Interviewer: The target is a nucleotidyltransferase family protein from an unclassified Flavobacterium, and the binder is a nanobody.

Target sequence: MSSFGLSSNYITKINSVFHQYFNIDEVIIFGSRAKGNYRDNSDIDLAIKGKLIDLSTLQQIENKLEELYIPNFIDLIIFDKIENPHLVNHINRVGKQFYKKGKSY

Starting design: QVQLVESGGGLVQAGGSLRLSCAASGRTDSIHVMGWFRQAPGKERDIVAAILPSSGSTYYADSVKGRFTISRDNAKNTVYLQMNSLKPEDTAVYYCNAAPYVLDFGSEGSSWGQGTQVTVSS

The predicted pose of the binder on its target:
């Protein structure tokens, strides 16, 4: 079953990267794919929740996601480092769980 | 290369405290993350706590939150694990680990100490 307009294969590949990091607790999808008004080529907007996720770690995660060769642009942000409260509020209103540590599938 | 020297293990009664130390030497400028794993008999090696020495940000496994505290002394390239309210379930060999990336923590890209035994008697 596809979710957010993405094939289950793409979702599995993306989550296999997150699973490699002991310190990623949850990833929230937001933006058009969470709202349901996406196009096929829409970005995949993801907010990462966890500990010890600094810029170096975020860049490493981004590099591993690029190695998946998924055609959509994956836009990653660290939830706890968002300075703009309107963006936090938006993610809390429209965001949906994309990855959860310890959840089998 | 990075070398890790652990100390502070031993035998303690339940409810007691121990402080583990791990001193790093060698190419310590390559270290981005340091911390502790433990391995109980017949079990896999599990993460206990981690710290980013540059920022002081910390991570704790759920089983030790509120009881264990990881800290650093950057001048000595040393991390400490203060273990309070110890339980028999905390009995394990504790291993220090240091890595250049968070992904490498506890894996082939990291450095391990020799381990120190912690035994908590009832």
């Amino acid at each position: 079953m596809s979710s957010f307009g993405l094939s289950s294969n793409y979702i599995t590949k993306i989550n296999s990267v997150f699973h490699q990091y002991f310190n990623i607790d949850e990833v929230i999808i937001f933006g058009s794919r969470a709202k349901g008004n996406y196009r096929d080529n829409s970005d995949i907007d993801l907010a990462i929740k966890g500990k010890l996720i600094d810029l170096s770690t975020l860049q490493q995660i981004e590099n591993k996601l690029e190695e998946l060769y998924i055609p959509n642009f994956i836009d990653l942000i660290i939830f706890d480092k968002i300075e703009n409260p309107h963006l936090v509020n938006h993610i809390n209103r429209v965001g949906k769980q994309f990855y959860k540590k310890g959840k089998s599938y | 290369q990075v070398q890790l020297v652990e100390s502070g293990g031993g035998l303690v009664q339940a409810g007691g405290s121990l402080r583990l130390s791990c001193a790093a030497s060698g190419r310590t400028d390559s270290i981005h993350v340091m911390g502790w794993f433990r391995q109980a008999p017949g079990k896999e090696r599990d993460i206990v706590a981690a710290i980013l020495p540059s920022s002081g940000s910390t991570y704790y496994a759920d089983s030790v939150k509120g009881r264990f505290t990881i800290s650093r002394d950057n001048a000595k390239n040393t991390v400490y694990l203060q273990m309070n309210s110890l339980k028999p379930e905390d009995t394990a060999v504790y291993y220090c680990n240091a890595a250049p990336y968070v992904l490498d923590f506890g894996s082939e890209g990291s450095s391990w100490g020799q381990g120190t035994q912690v035994t908590v008697s009832s």

How does the nanobody sit?

Designer: It gathers around target loop residue F22, which binder I47, Y59, V102 and F105 all touch. Binder L103 reaches target Q20, Y21, Q60 and K64, while binder H32 hydrogen-bonds to target D54. Numbering is sequential along each chain, not by an antibody scheme. All structures and outcomes here are computed rather than measured.

Interviewer: Each design builds on the best so far, the parent. What does H32R/L103V do?

Designer: It replaces the partner of target D54 and the leucine spanning target Q20, Y21, Q60 and K64. Predicted affinity decreases sharply. No reliable pose emerges, and neither substitution can be blamed alone.

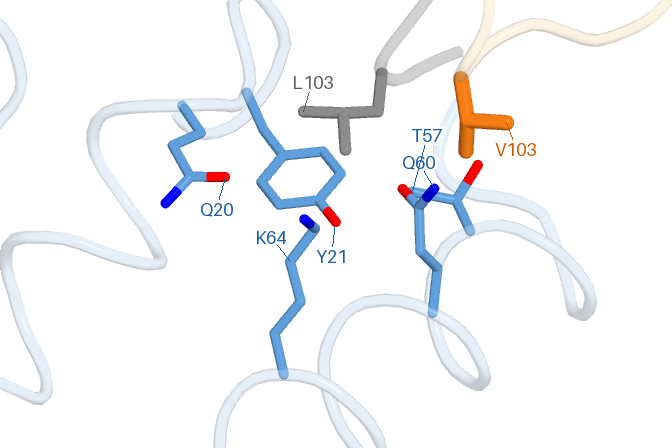
Binder L103V, with the old side chain gray, the new one orange, and target residues including Y21 and Q60 blue. These views use one predicted model apiece and draw its polar contacts as dashes; the text counts only contacts that most of the models share.

Interviewer: And L52V/F105L?

Designer: Binder L52 in CDR2 touches the target's own L52 and D54; F105 in CDR3 touches target F22. The pair is predicted to bind much more weakly, with no settled placement. Both side chains shrink, so either might leave a gap.

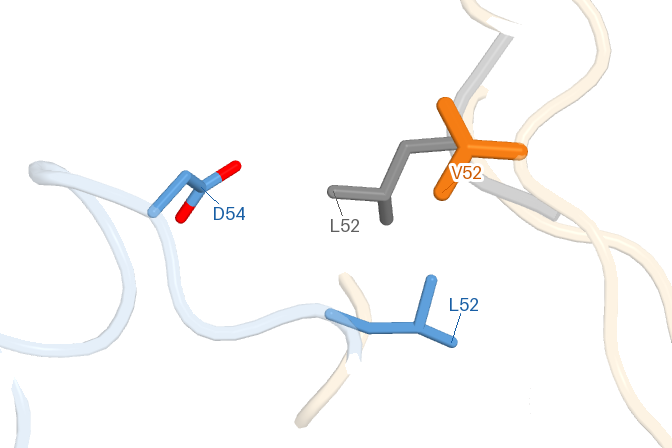
Binder L52V beside target L52 and D54.

Interviewer: What about Y59N/Y101F?

Designer: Y59 in CDR2 lies against target F22, K51 and L52, while Y101 in CDR3 grazes target S56 and Q60. This design greatly underperforms in silico, and its pose is uncertain. Losing the ring at 59 is a plausible cause, though it isn't isolated.

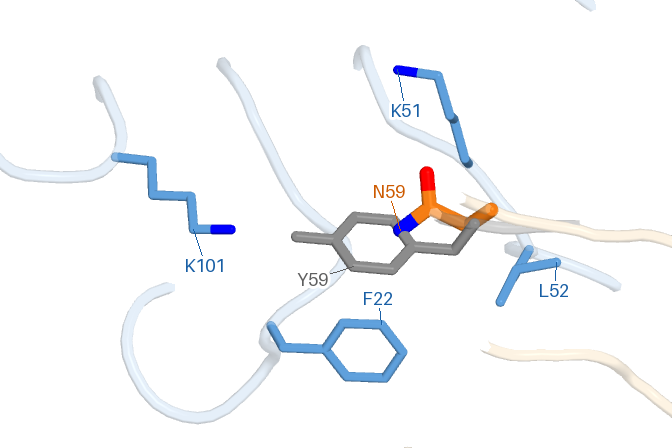
Binder Y59N near target F22, K51 and L52.

Interviewer: How does L103S fare?

Designer: It removes the CDR3 leucine that meets target Q20, Y21, Q60 and K64, and is predicted to be neutral, so the parent stays. Serine keeps target Y21 and hydrogen-bonds to target Q60, while binder V102 and Y101 gain contact with those two, respectively. That may offset the lost packing.

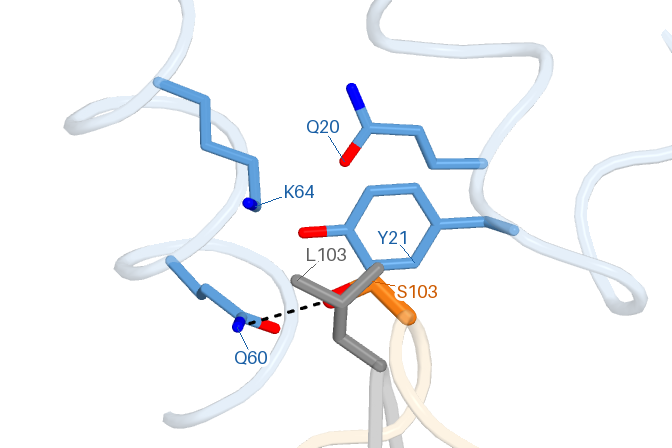
Binder L103S among target Q20, Y21, Q60 and K64.

Interviewer: And Y101W?

Designer: The tyrosine only brushes target S56 and Q60. Predicted affinity is about the same, and the substitution isn't kept. Tryptophan rests on target Q60 and binder H32 gains a hydrogen bond to target S56, so added contacts need not mean improvement.

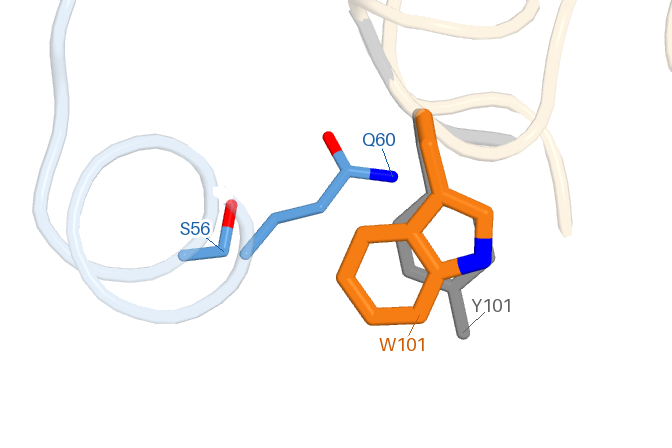
Binder Y101W beside target S56 and Q60.

Interviewer: What happens with V102A?

Designer: V102 in CDR3 sits against target F22. With alanine, predicted affinity is far lower. There is no dependable pose; a lone methyl group probably fills too little space beside that ring.

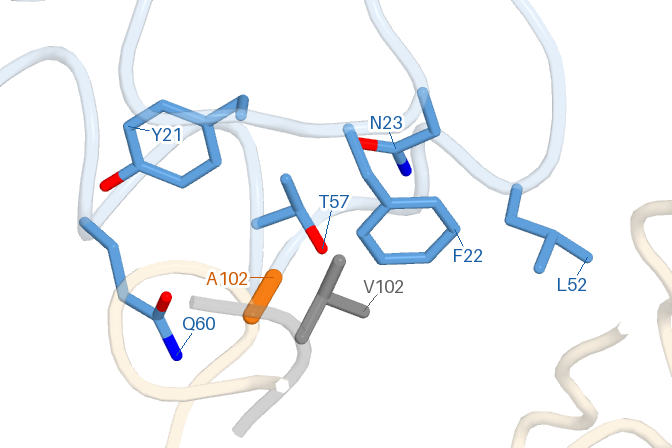
Binder V102A near target Y21, F22 and T57.

Interviewer: And F105I?

Designer: The phenylalanine also meets target F22. Replacing it is predicted to be strongly deleterious, leaving the placement unresolved. Isoleucine is hydrophobic too, which suggests that the ring's size or flat shape matters.

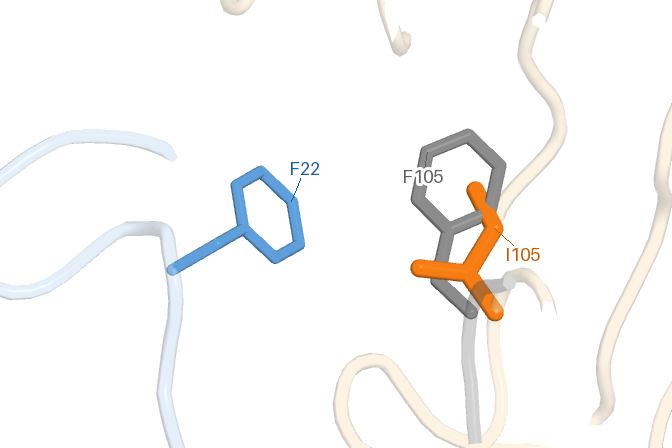
Binder F105I beside target F22.

Interviewer: What about Y59W?

Designer: The tyrosine covers target F22, K51 and L52. Predicted affinity increases, and this becomes the parent. Tryptophan keeps those contacts and adds target N23, so its broader ring probably covers this loop more fully.

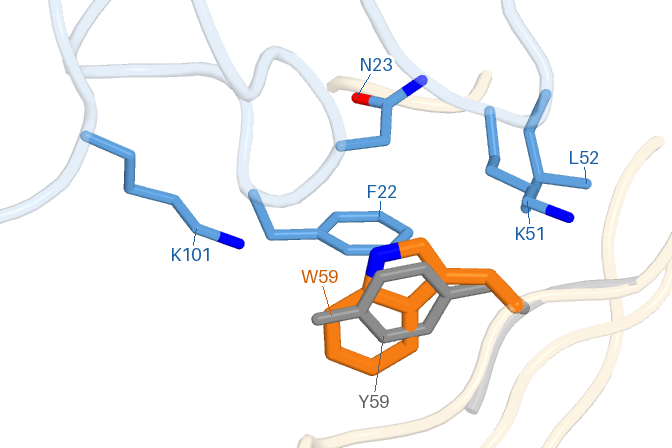
Binder Y59W with target F22, N23, K51 and L52.

Interviewer: How does V102H fare?

Designer: It replaces the valine against target F22 and is predicted to bind far more weakly. No trustworthy pose results. A rigid, polar ring may fit poorly in these largely hydrophobic surroundings.

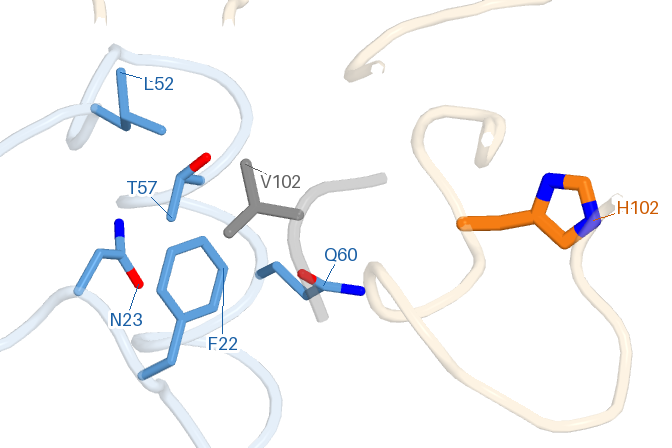
Binder V102H, laid onto the parent's pose, near target F22, N23 and L52.

Interviewer: And L103M?

Designer: Leucine spans target Q20, Y21, Q60 and K64. Methionine underperforms in silico by a wide margin. It keeps only target Q60, and binder W59 loses target K51. Losing target Y21, which even serine retains, may be part of the cost.

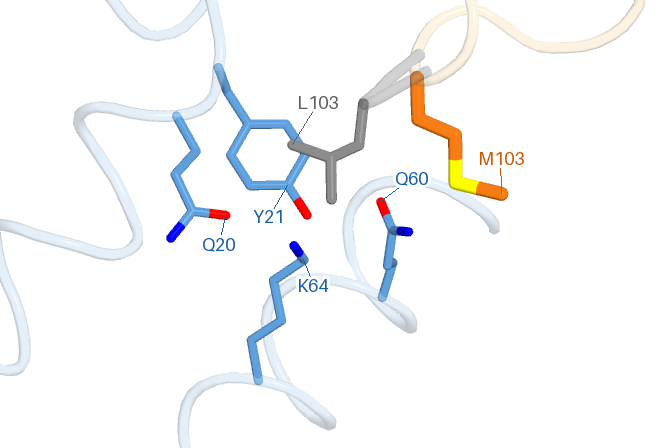
Binder L103M among target Q20, Y21, Q60 and K64.

Interviewer: What does V102S do?

Designer: Again the valine touching target F22 goes. Predicted affinity decreases steeply, with no clear binding arrangement. Serine is small and polar, perhaps combining the drawbacks of alanine and histidine.

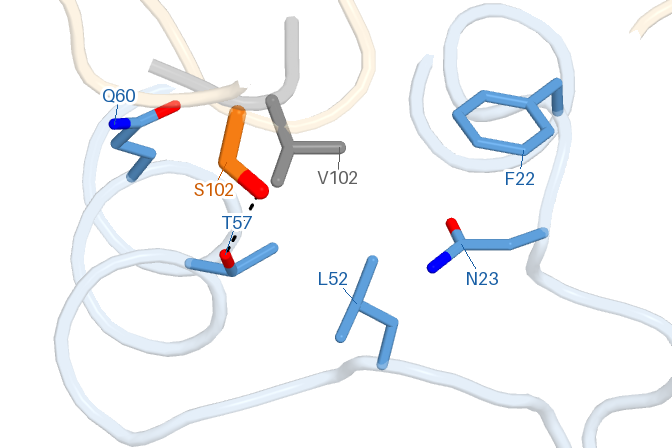
Binder V102S near target F22, L52 and T57.

Interviewer: And A50V/L103E?

Designer: A50 in CDR2 touches target F22, and L103 meets target Q20, Y21, Q60 and K64. Together the substitutions are predicted to be highly deleterious, and the pose is uncertain. Valine might crowd target F22, or glutamate might be costly to bury; the pair doesn't separate these.

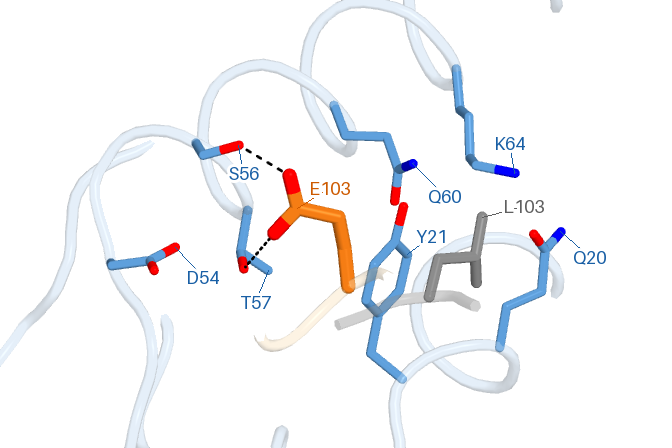
Binder L103E near target Y21, Q60 and K64.

Interviewer: What about V102M?

Designer: Valine's contact is with target F22. Methionine is predicted to bind more tightly and joins Y59W in the parent. It reaches target Y21, F22, N23, L52 and T57, and the backbone of binder L103 gains a hydrogen bond to target Q60, although binder W59 loses target K51. A long, flexible, nonpolar chain seems to fill space that valine leaves open.

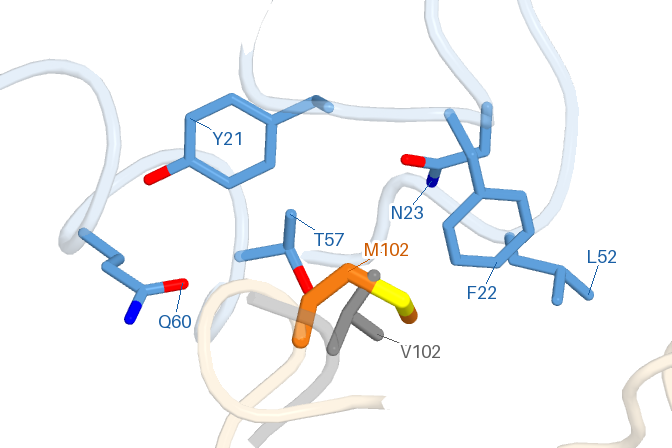
Binder V102M with target Y21, F22, N23, L52 and T57.

Interviewer: How does M102V/L103A compare?

Designer: M102 has that wide reach, while L103 now touches target Q20 and Y21, its backbone bonded to target Q60. Predicted affinity is lower. Valine loses target N23 and L52, and alanine keeps only target Y21, though binder Y101 gains target Q60. Either trimming could contribute.

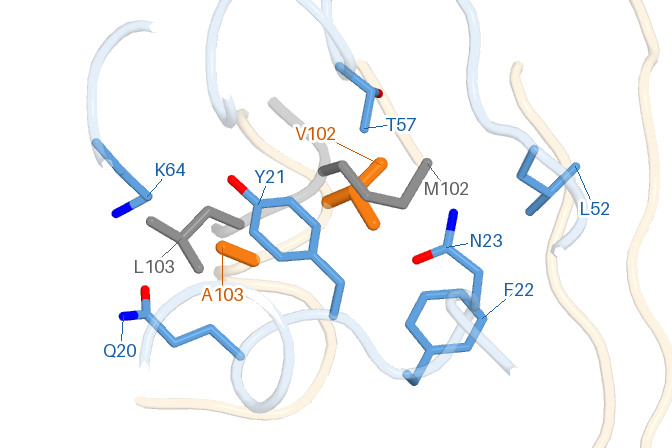
Binder M102V/L103A near target Q20, Y21, F22 and T57.

Interviewer: And W59F?

Designer: In this parent, tryptophan lies on target F22, N23 and L52. Phenylalanine is predicted to bind more weakly. It trades target N23 for K51, and binder K65 comes close to that target lysine. The smaller ring and repulsion between positive charges may both matter.

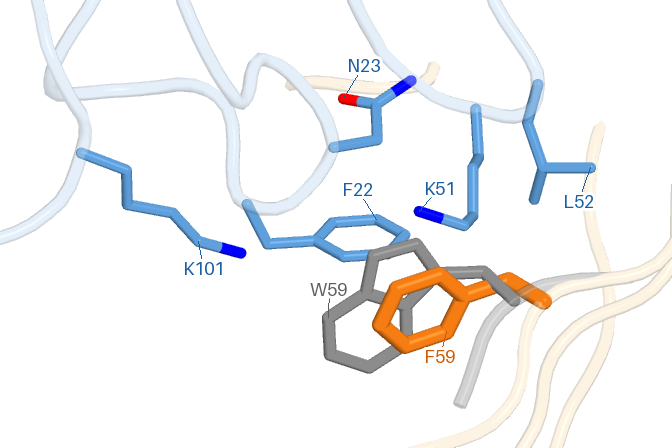
Binder W59F with target F22, N23, K51 and L52.

Interviewer: What about W59Y/L103A?

Designer: W59 touches target F22, N23 and L52; L103 engages target Q20, Y21 and Q60. The design underperforms in silico. Tyrosine also trades target N23 for K51, alanine retains only target Y21, and binder Y101 picks up target Q60. The cost can't be assigned to one substitution.

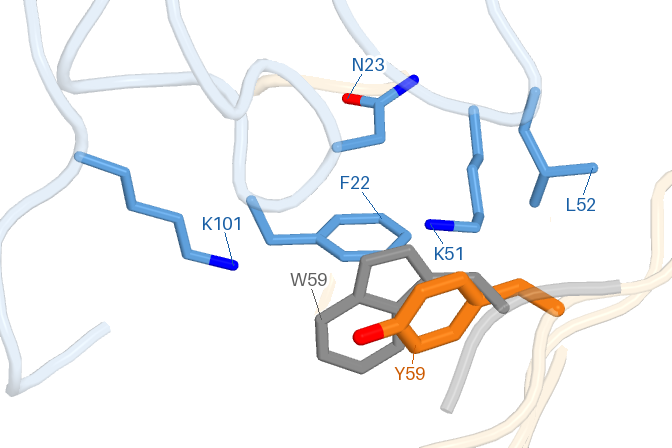
Binder W59Y with target F22, N23, K51 and L52.

Interviewer: And H32F/L103T?

Designer: H32 in CDR1 hydrogen-bonds to target D54, and L103 engages target Q20, Y21 and Q60. Predicted affinity is much lower. Phenylalanine merely skims target D54, S56 and T57. Threonine touches target Q20, Y21 and K64 without the backbone bond, and binder M102 loses target L52 and T57. Lost hydrogen bonds and looser packing could both contribute.

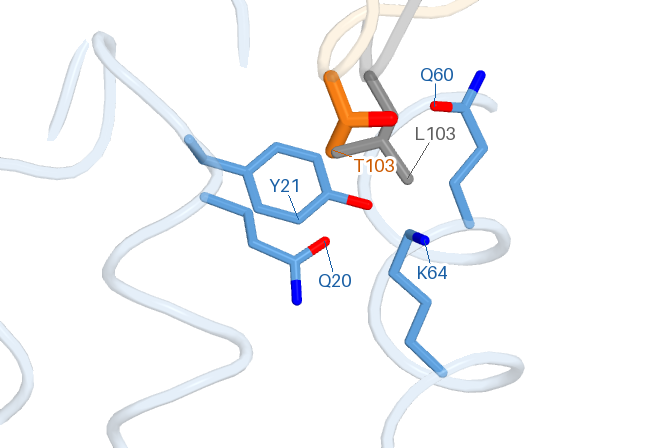
Binder L103T among target Q20, Y21, Q60 and K64.

Interviewer: What does V33I/Y101N do?

Designer: V33 in CDR1 has no consistent target contact, and Y101 just grazes target Q60. The pair is predicted to be beneficial and is kept. Isoleucine reaches target F22, while asparagine rests against target Q60 and hydrogen-bonds to it. Extra nonpolar bulk, a pairing of amides, or both may explain the gain.

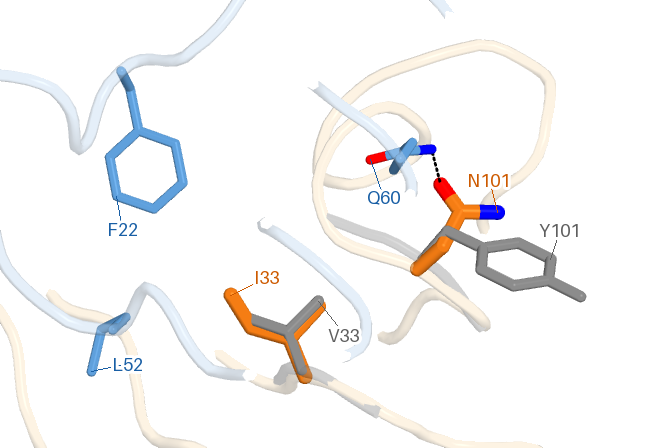
Binder V33I/Y101N with target F22, L52 and Q60.

Interviewer: Which design is best overall?

Designer: V33I/Y59W/Y101N/V102M, which far outperforms the start in silico and has a confidently predicted interface.

Its sequence: QVQLVESGGGLVQAGGSLRLSCAASGRTDSIHIMGWFRQAPGKERDIVAAILPSSGSTWYADSVKGRFTISRDNAKNTVYLQMNSLKPEDTAVYYCNAAPNMLDFGSEGSSWGQGTQVTVSS

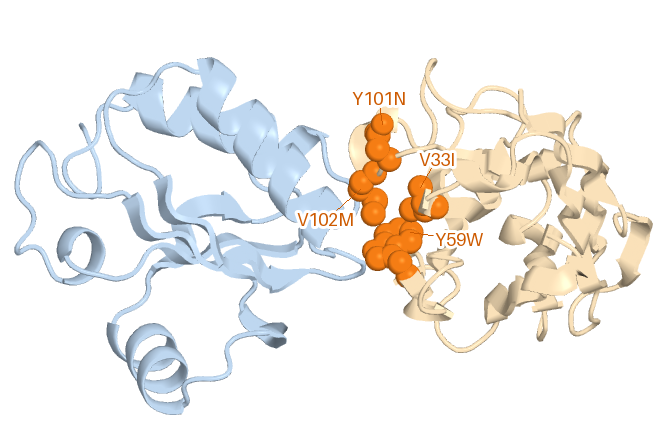
The whole final complex, with the target pale blue, the binder pale orange, and side chains that differ from the start as orange spheres.

Interviewer: So what does this target want from a binder?

Designer: The predictions favor a hydrophobic enclosure around target F22, built from binder I33, I47, A50, W59, M102 and F105. Single substitutions support a broad aromatic at 59, a long, flexible nonpolar chain at 102, and keeping the ring at 105. Around that core, they favor polar partners: binder H32 for target D54, and binder N101 and the L103 backbone for target Q60, though N101 and I33 are supported only as a pair.

They disfavor small or polar residues at 102, smaller side chains at 59, and an aliphatic replacement at 105. At 103, leucine remains the choice: serine is tolerated in the starting design, but methionine, so useful one position earlier, is predicted to weaken binding greatly.